The target was a HigA family addiction module antitoxin from an unclassified Pseudomonas.

Target sequence: MSSTQRVDQGLPQNGMPYIHPGEVLREEFMVPAALGPKDLADILGVSEQLIADVVEERCGVTPDLAQHLAGVLKTSADFWNRLQSTYEERKASTGGEASSDGSSGSGA

Starting minibinder sequence: QEEEEEEEERMRRKRREYWKRLLKRGKNPKRYVELVKARKKGEKAAKAYLKSLSKDEQLYLKTLLILSDYNPELGEVAYEVVAAQ

All structures, and all effects of substitutions on binding, were computed rather than measured.

The first variant of the binder was Met11→Glu/Gly26→Ser/Leu59→Phe. Met11 had rested on target Pro32 and Ala33, loop residue Gly26 had grazed target Met16 and Pro17, and Leu59, in helix 4, had lain against target Thr86, Glu89 and Arg90. Predicted affinity rose, and this variant became the template for further changes. Phe59 additionally reached target Ser93, while Glu11 kept only Pro32 and Ser26 just brushed Met16. The ring's wider coverage of the target helix may have helped, although its effect was not isolated.

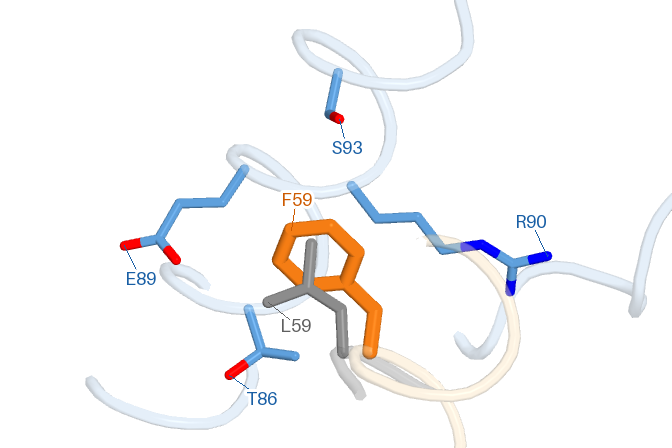
Leu59→Phe beside target Thr86, Glu89, Arg90 and Ser93, with the old side chain gray, the new one orange and target residues blue. Dashes in these pictures mark polar contacts in a single prediction; the text goes by what most predictions agree on, which may be fewer bonds.

Glu57→Gln/Ile66→Leu altered helix 4, where Glu57 had touched target Met16 and Ile66 had fitted against target Phe79, Arg82 and Leu83. Predicted affinity fell sharply. Gln57 added target Asn14, but Leu66 retained only Phe79. Leucine matches isoleucine in size but branches farther from the backbone, so shape probably mattered here.

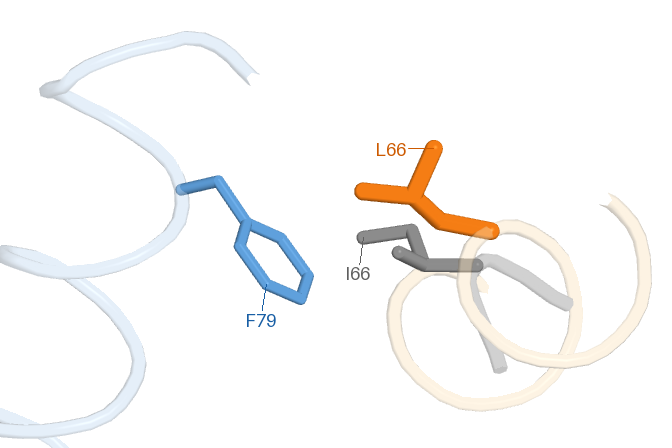
Ile66→Leu near target Phe79, with the old binder superimposed on the new pose.

In Lys14→Leu/Phe59→Tyr/Ser68→Ala, Lys14 had touched target Pro32, Phe59 had covered the target helix from Thr86 to Ser93, and Ser68 had lacked a regular partner. Predicted affinity was essentially unchanged, and the template was retained. Leu14 still met Pro32, Ala68 made no lasting contact, and Tyr59 lost only Ser93, suggesting that either ring suited this surface.

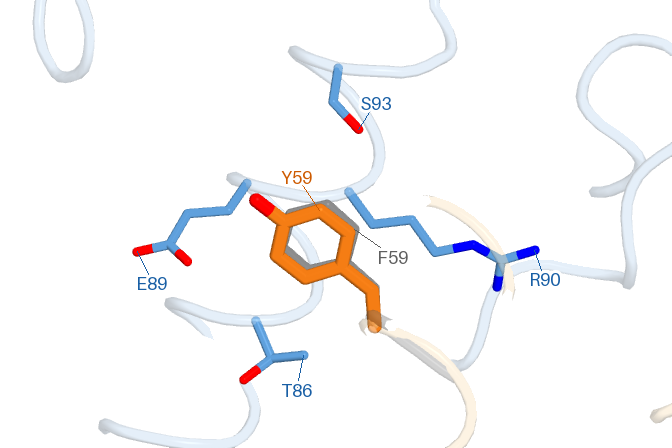
Phe59→Tyr against target Thr86, Glu89, Arg90 and Ser93.

Tyr18→Val/Tyr70→Leu replaced aromatic residues in helices 1 and 4. Binder Tyr18 had hydrogen-bonded to target Glu23 and leaned on Glu27 and Glu28, while Tyr70 had contacted target Phe29, Thr75 and Phe79. By the model, the variant was far less likely to bind. Val18 lost Glu23, Leu70 lost Phe29, and binder Glu11 and Arg15 also shed contacts. The smaller side chains apparently lacked the necessary reach, though either could have dominated the loss.

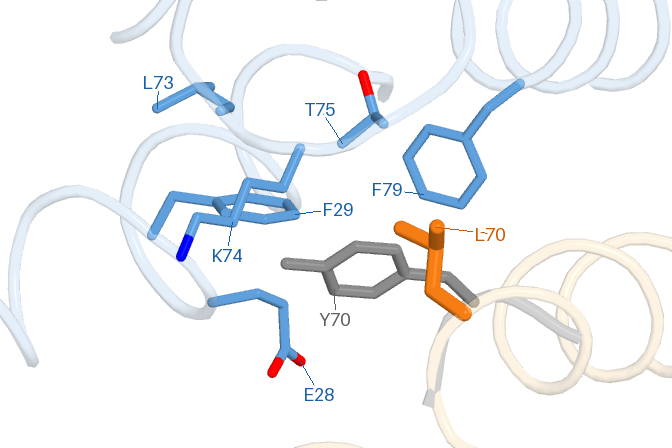
Tyr70→Leu among target residues including Phe29, Thr75 and Phe79.

Next came Glu11→Gly/Leu67→Ile. Glu11 had rested on target Pro32, and Leu67 on the hydrophobic patch of target Val24, Phe79 and Leu83. Computed affinity held steady, and neither substitution was kept. Both new residues only skimmed the target, while binder Lys14 gained target Val31. Close packing at these positions seemed partly dispensable.

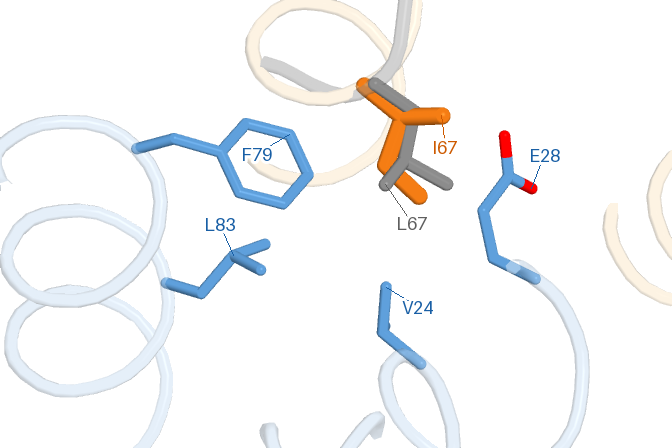
Leu67→Ile facing target Val24, Glu28, Phe79 and Leu83.

Glu11→Leu/Ser26→Glu/Tyr60→Phe changed the residues beside target Pro32 and Met16, together with Tyr60, which had lain on Met16 and Ile19 in a target loop. A large fall in predicted affinity followed. The contacts did not explain it: Phe60 and Glu26 kept their predecessors' partners, and Leu11 added target Ala33. Loss of the tyrosine hydroxyl and the new charge at position 26 were both possible causes.

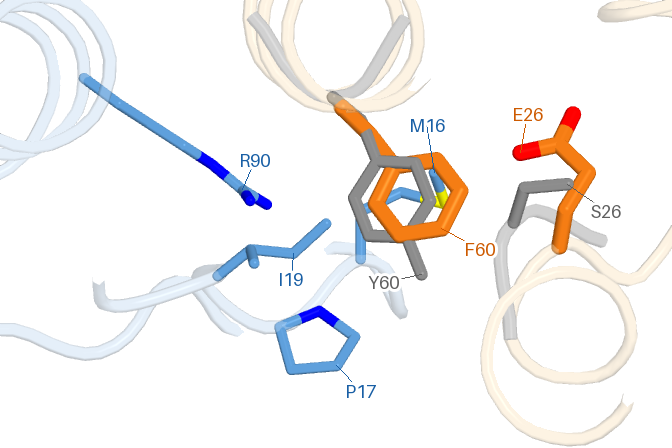
Tyr60→Phe and Ser26→Glu near target Met16, Pro17, Ile19 and Arg90.

The next variant was Arg15→His/Arg25→Asn/Leu67→Ile. Arg15 had touched target Glu28 and Pro32, and Leu67 the hydrophobic patch. Arg25, in helix 1, had rested on target Pro17, hydrogen-bonded to the backbone of target Tyr18 and formed a salt bridge with target Glu23. The model found binding about as likely as before, so the template stood. Asn25 kept only Pro17 and Ile67 packed loosely, but new hydrogen bonds joined His15 to the Glu28 backbone and binder Asp56 to target Thr94, perhaps compensating.

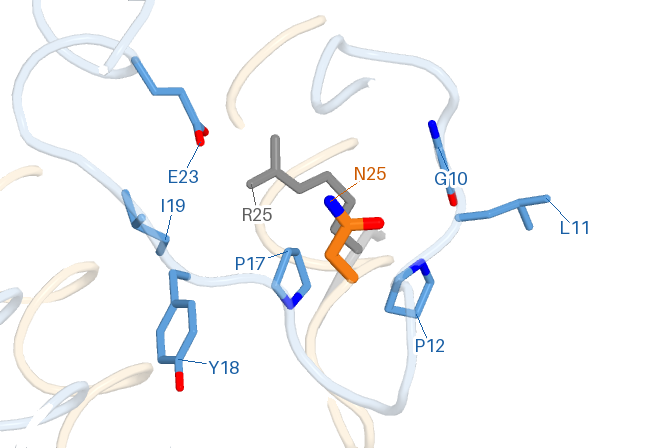
Arg25→Asn near target Pro17, Tyr18, Ile19 and Glu23.

Arg25→Lys/Phe59→Tyr again altered that arginine's polar network and the ring on the target helix. Predicted affinity scarcely moved, and the variant was set aside. Lys25 touched only target Pro17, and Tyr59 missed target Ser93. With no replacement bonds this time, the arginine's polar contacts appeared to contribute little, as often happens when water competes for such groups.

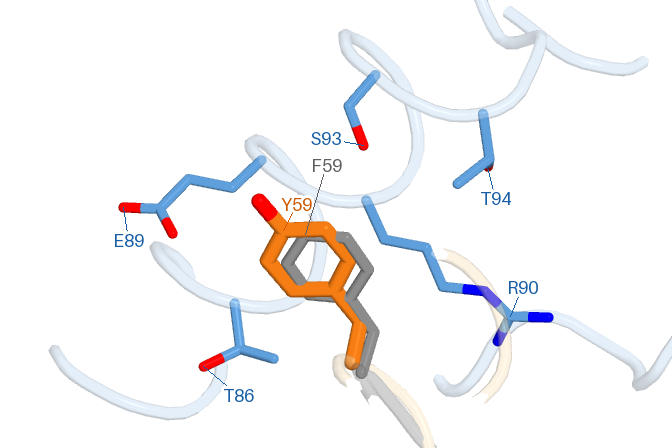
Phe59→Tyr alongside target Thr86, Glu89, Arg90, Ser93 and Thr94.

In Trp19→Tyr/Leu61→Phe, Trp19 of helix 1 had packed against and hydrogen-bonded to target Glu28, whereas Leu61 of helix 4 had made no persistent target contact. Predicted affinity rose, and both substitutions entered the template. Tyr19 preserved the hydrogen bond, Phe61 stayed off the interface, and binder Tyr70 gained contact with Glu28. A subtle reseating of the helices was plausible, but neither substitution could be credited alone.

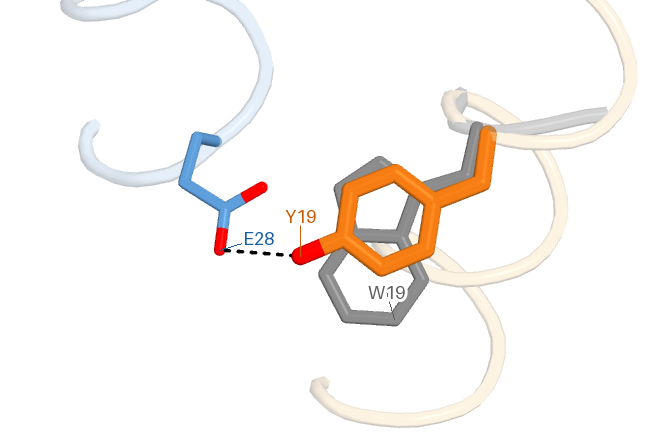
Trp19→Tyr beside target Glu28.

Tyr19→Arg/Asp56→Lys/Tyr60→Trp was built on this new template. Tyr19 had bonded to target Glu28, Asp56 had formed a salt bridge with target Arg90, and Tyr60 had covered target Met16, Pro17 and Ile19. Binding became far less likely, by the model. No reliable arrangement of the complex emerged, so new contacts could not be assigned. Repulsion between Lys56 and Arg90, or crowding by Trp60, could have been responsible.

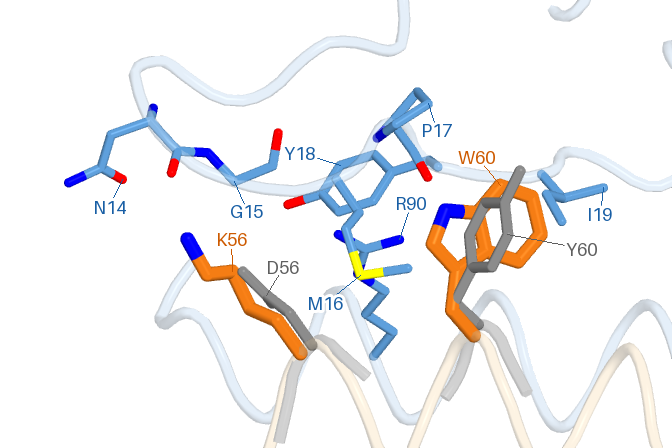
Tyr60→Trp and Asp56→Lys overlaid on the template's pose, near target Met16, Pro17, Ile19 and Arg90.

Glu11→Asp/Arg25→Tyr/Leu67→Ala replaced the partner of target Pro32, the arginine paired with target Glu23, and the leucine on target Val24 and Phe79. Predicted affinity fell steeply. Asp11 kept Pro32, Tyr25 kept only target Pro17, and Ala67 merely grazed Phe79. Since the arginine's polar bonds had been expendable earlier, lost hydrophobic bulk at position 67 was the likeliest cause.

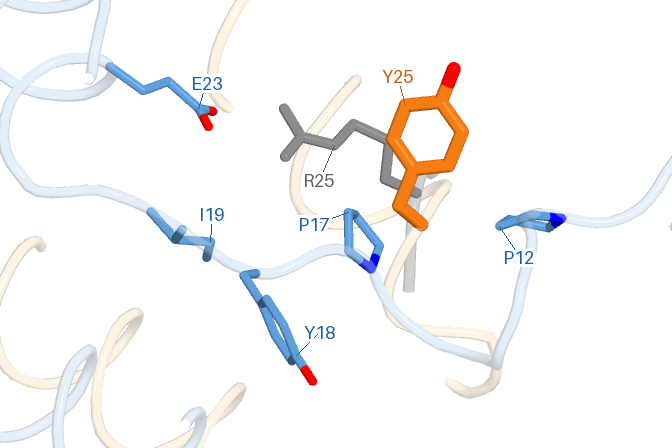
Arg25→Tyr near target Pro12, Pro17, Tyr18, Ile19 and Glu23.

Glu7→Lys/Arg15→Ser lay in helix 1, where Glu7 had no regular target partner and Arg15 had stretched across target Glu28 and Pro32. Modelled affinity stayed level, leaving the template in place. Lys7 remained unengaged, and Ser15 exchanged the packing for a hydrogen bond to Glu28, apparently an even trade.

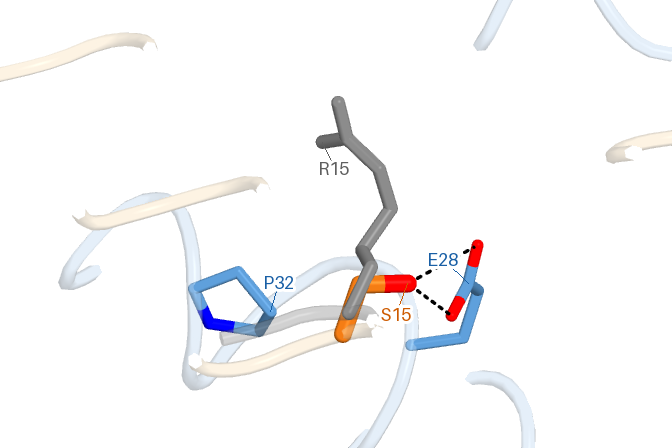
Arg15→Ser beside target Glu28 and Pro32.

With Tyr60→Lys/Leu67→Val, the residues replaced had covered target Met16, Pro17 and Ile19, and target Val24 and Phe79, respectively. The model judged this variant much less likely to bind and could not place it with confidence. Putting a charge against nonpolar loop residues while shortening another hydrophobic side chain probably undermined helix 4's fit.

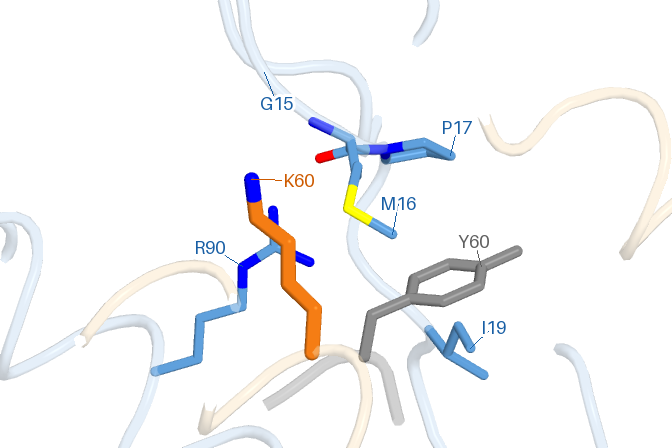
Tyr60→Lys overlaid on the template's pose, near target Met16, Pro17 and Ile19.

Phe59→Tyr/Leu67→Ile changed the ring spanning target Thr86 to Ser93 and the same leucine on target Val24 and Phe79. Predicted affinity was preserved, and the template stayed. Tyr59 lost Ser93 and Ile67 held only Val24. Retaining side-chain size and character seemed to matter more than retaining every contact.

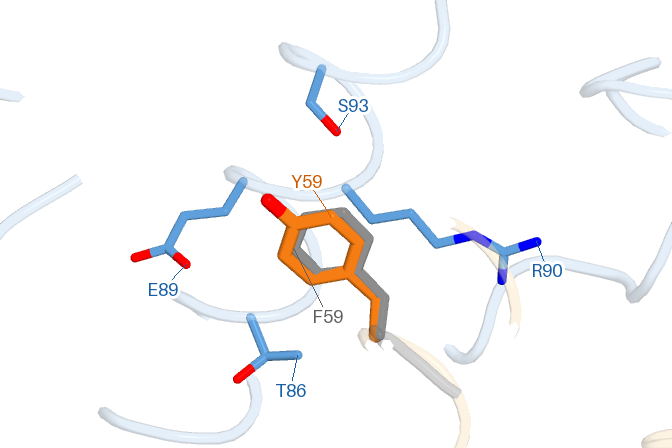
Phe59→Tyr facing target Thr86, Glu89, Arg90 and Ser93.

Tyr18→Asp/Arg25→Leu removed both the hydrogen bond and the salt bridge to target Glu23; binder Tyr18 had also rested on target Glu27. Predicted affinity dropped greatly, and the modelled complex was too uncertain to interpret. Asp18 would have brought a negative charge toward the target's glutamates, making repulsion a reasonable explanation, although Leu25 may have contributed.

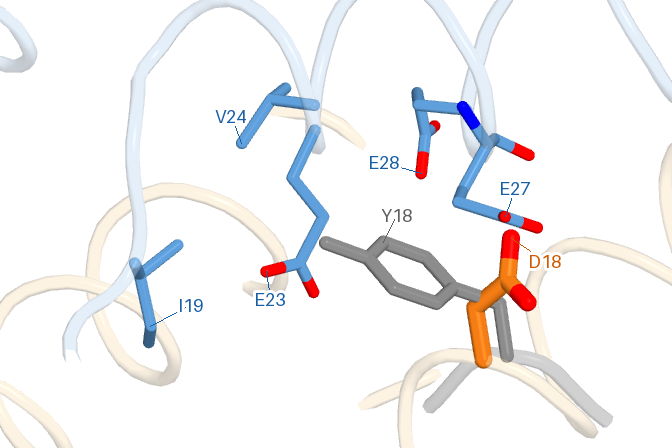
Tyr18→Asp overlaid on the template's pose, near target Glu23, Glu27 and Glu28.

In Glu57→Asp/Tyr60→His, both original residues had touched target Met16, and Tyr60 also Pro17 and Ile19. There was no appreciable change in predicted affinity, and the pair was not adopted. His60 kept Met16 and Ile19, while Asp57 only brushed Met16. Binder Arg25 gained a hydrogen bond to the Pro17 backbone, and Phe59 lost target Thr86. Histidine may have served because, like tyrosine, it combines a flat ring with a polar group.

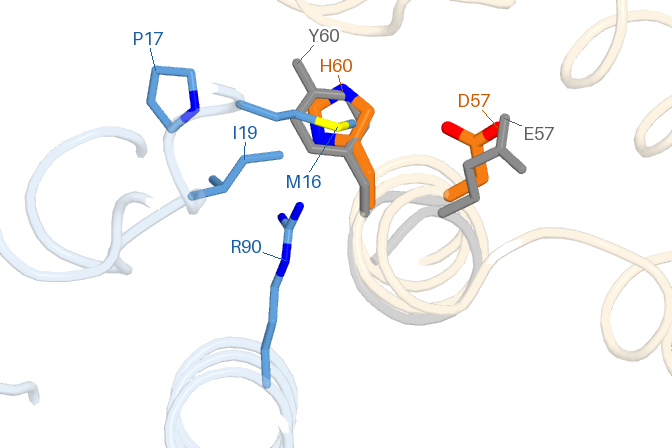
Tyr60→His and Glu57→Asp near target Met16, Pro17, Ile19 and Arg90.

Glu7→Asp/Tyr19→Gln/Ile66→Met changed an unengaged residue, the tyrosine bonded to target Glu28, and the isoleucine on target Phe79, Arg82 and Leu83. Predicted affinity fell. Gln19 lost the hydrogen bond, and Met66 exchanged Phe79 for target Thr86. Binder Tyr70 also left Phe79, and binder Asp69 lost its salt bridge to Arg82. These losses apparently outweighed gains elsewhere, including a hydrogen bond from binder Asn71 to Glu28.

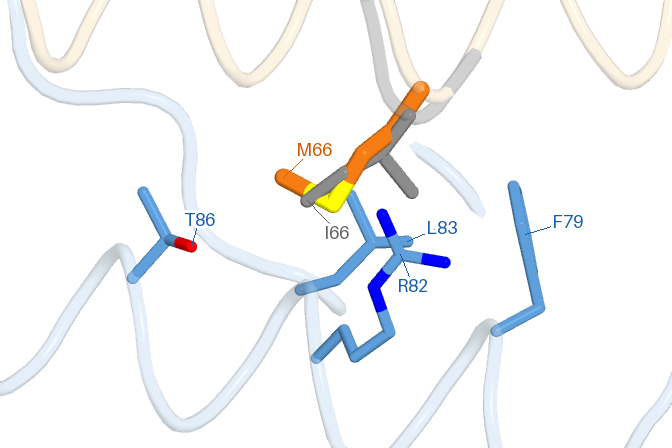
Ile66→Met among target Phe79, Arg82, Leu83 and Thr86.

The best design therefore carried Met11→Glu/Trp19→Tyr/Gly26→Ser/Leu59→Phe/Leu61→Phe. Its interface was confidently modelled, and its predicted affinity was far above that of the starting binder.

Final sequence: QEEEEEEEERERRKRREYYKRLLKRSKNPKRYVELVKARKKGEKAAKAYLKSLSKDEQFYFKTLLILSDYNPELGEVAYEVVAAQ

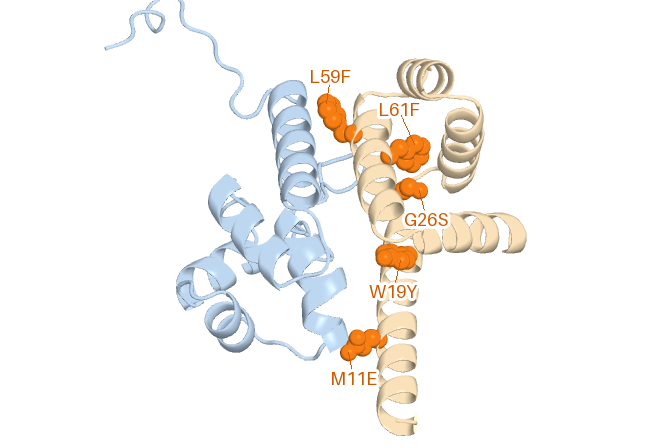
The final complex, with the target pale blue, the binder pale orange and the side chains that differ from the start as orange spheres.

Overall, the predictions favored a binder whose helix 4 laid well-fitted, largely nonpolar side chains on the target. That meant Phe or Tyr at position 59 against the helix around target Arg90, and a polar ring, Tyr or His, at 60 against target Met16 and Ile19. Around target Phe79, they favored Ile at 66, Leu or Ile at 67 and Tyr at 70, with binder Asp56 and Asp69 pairing with target Arg90 and Arg82. On helix 1, they favored tyrosines at 18 and 19, hydrogen-bonded to target Glu23 and Glu28, whereas binder positions 7, 11, 14, 15 and 25 tolerated some variation.

The changes to avoid, each inferred from combined substitutions, were shrinking position 67, reshaping Ile66, removing the ring at 18, 19, 60 or 70, placing Phe or Trp at 60, and introducing negative charge near the target's glutamates or positive charge near its Arg90.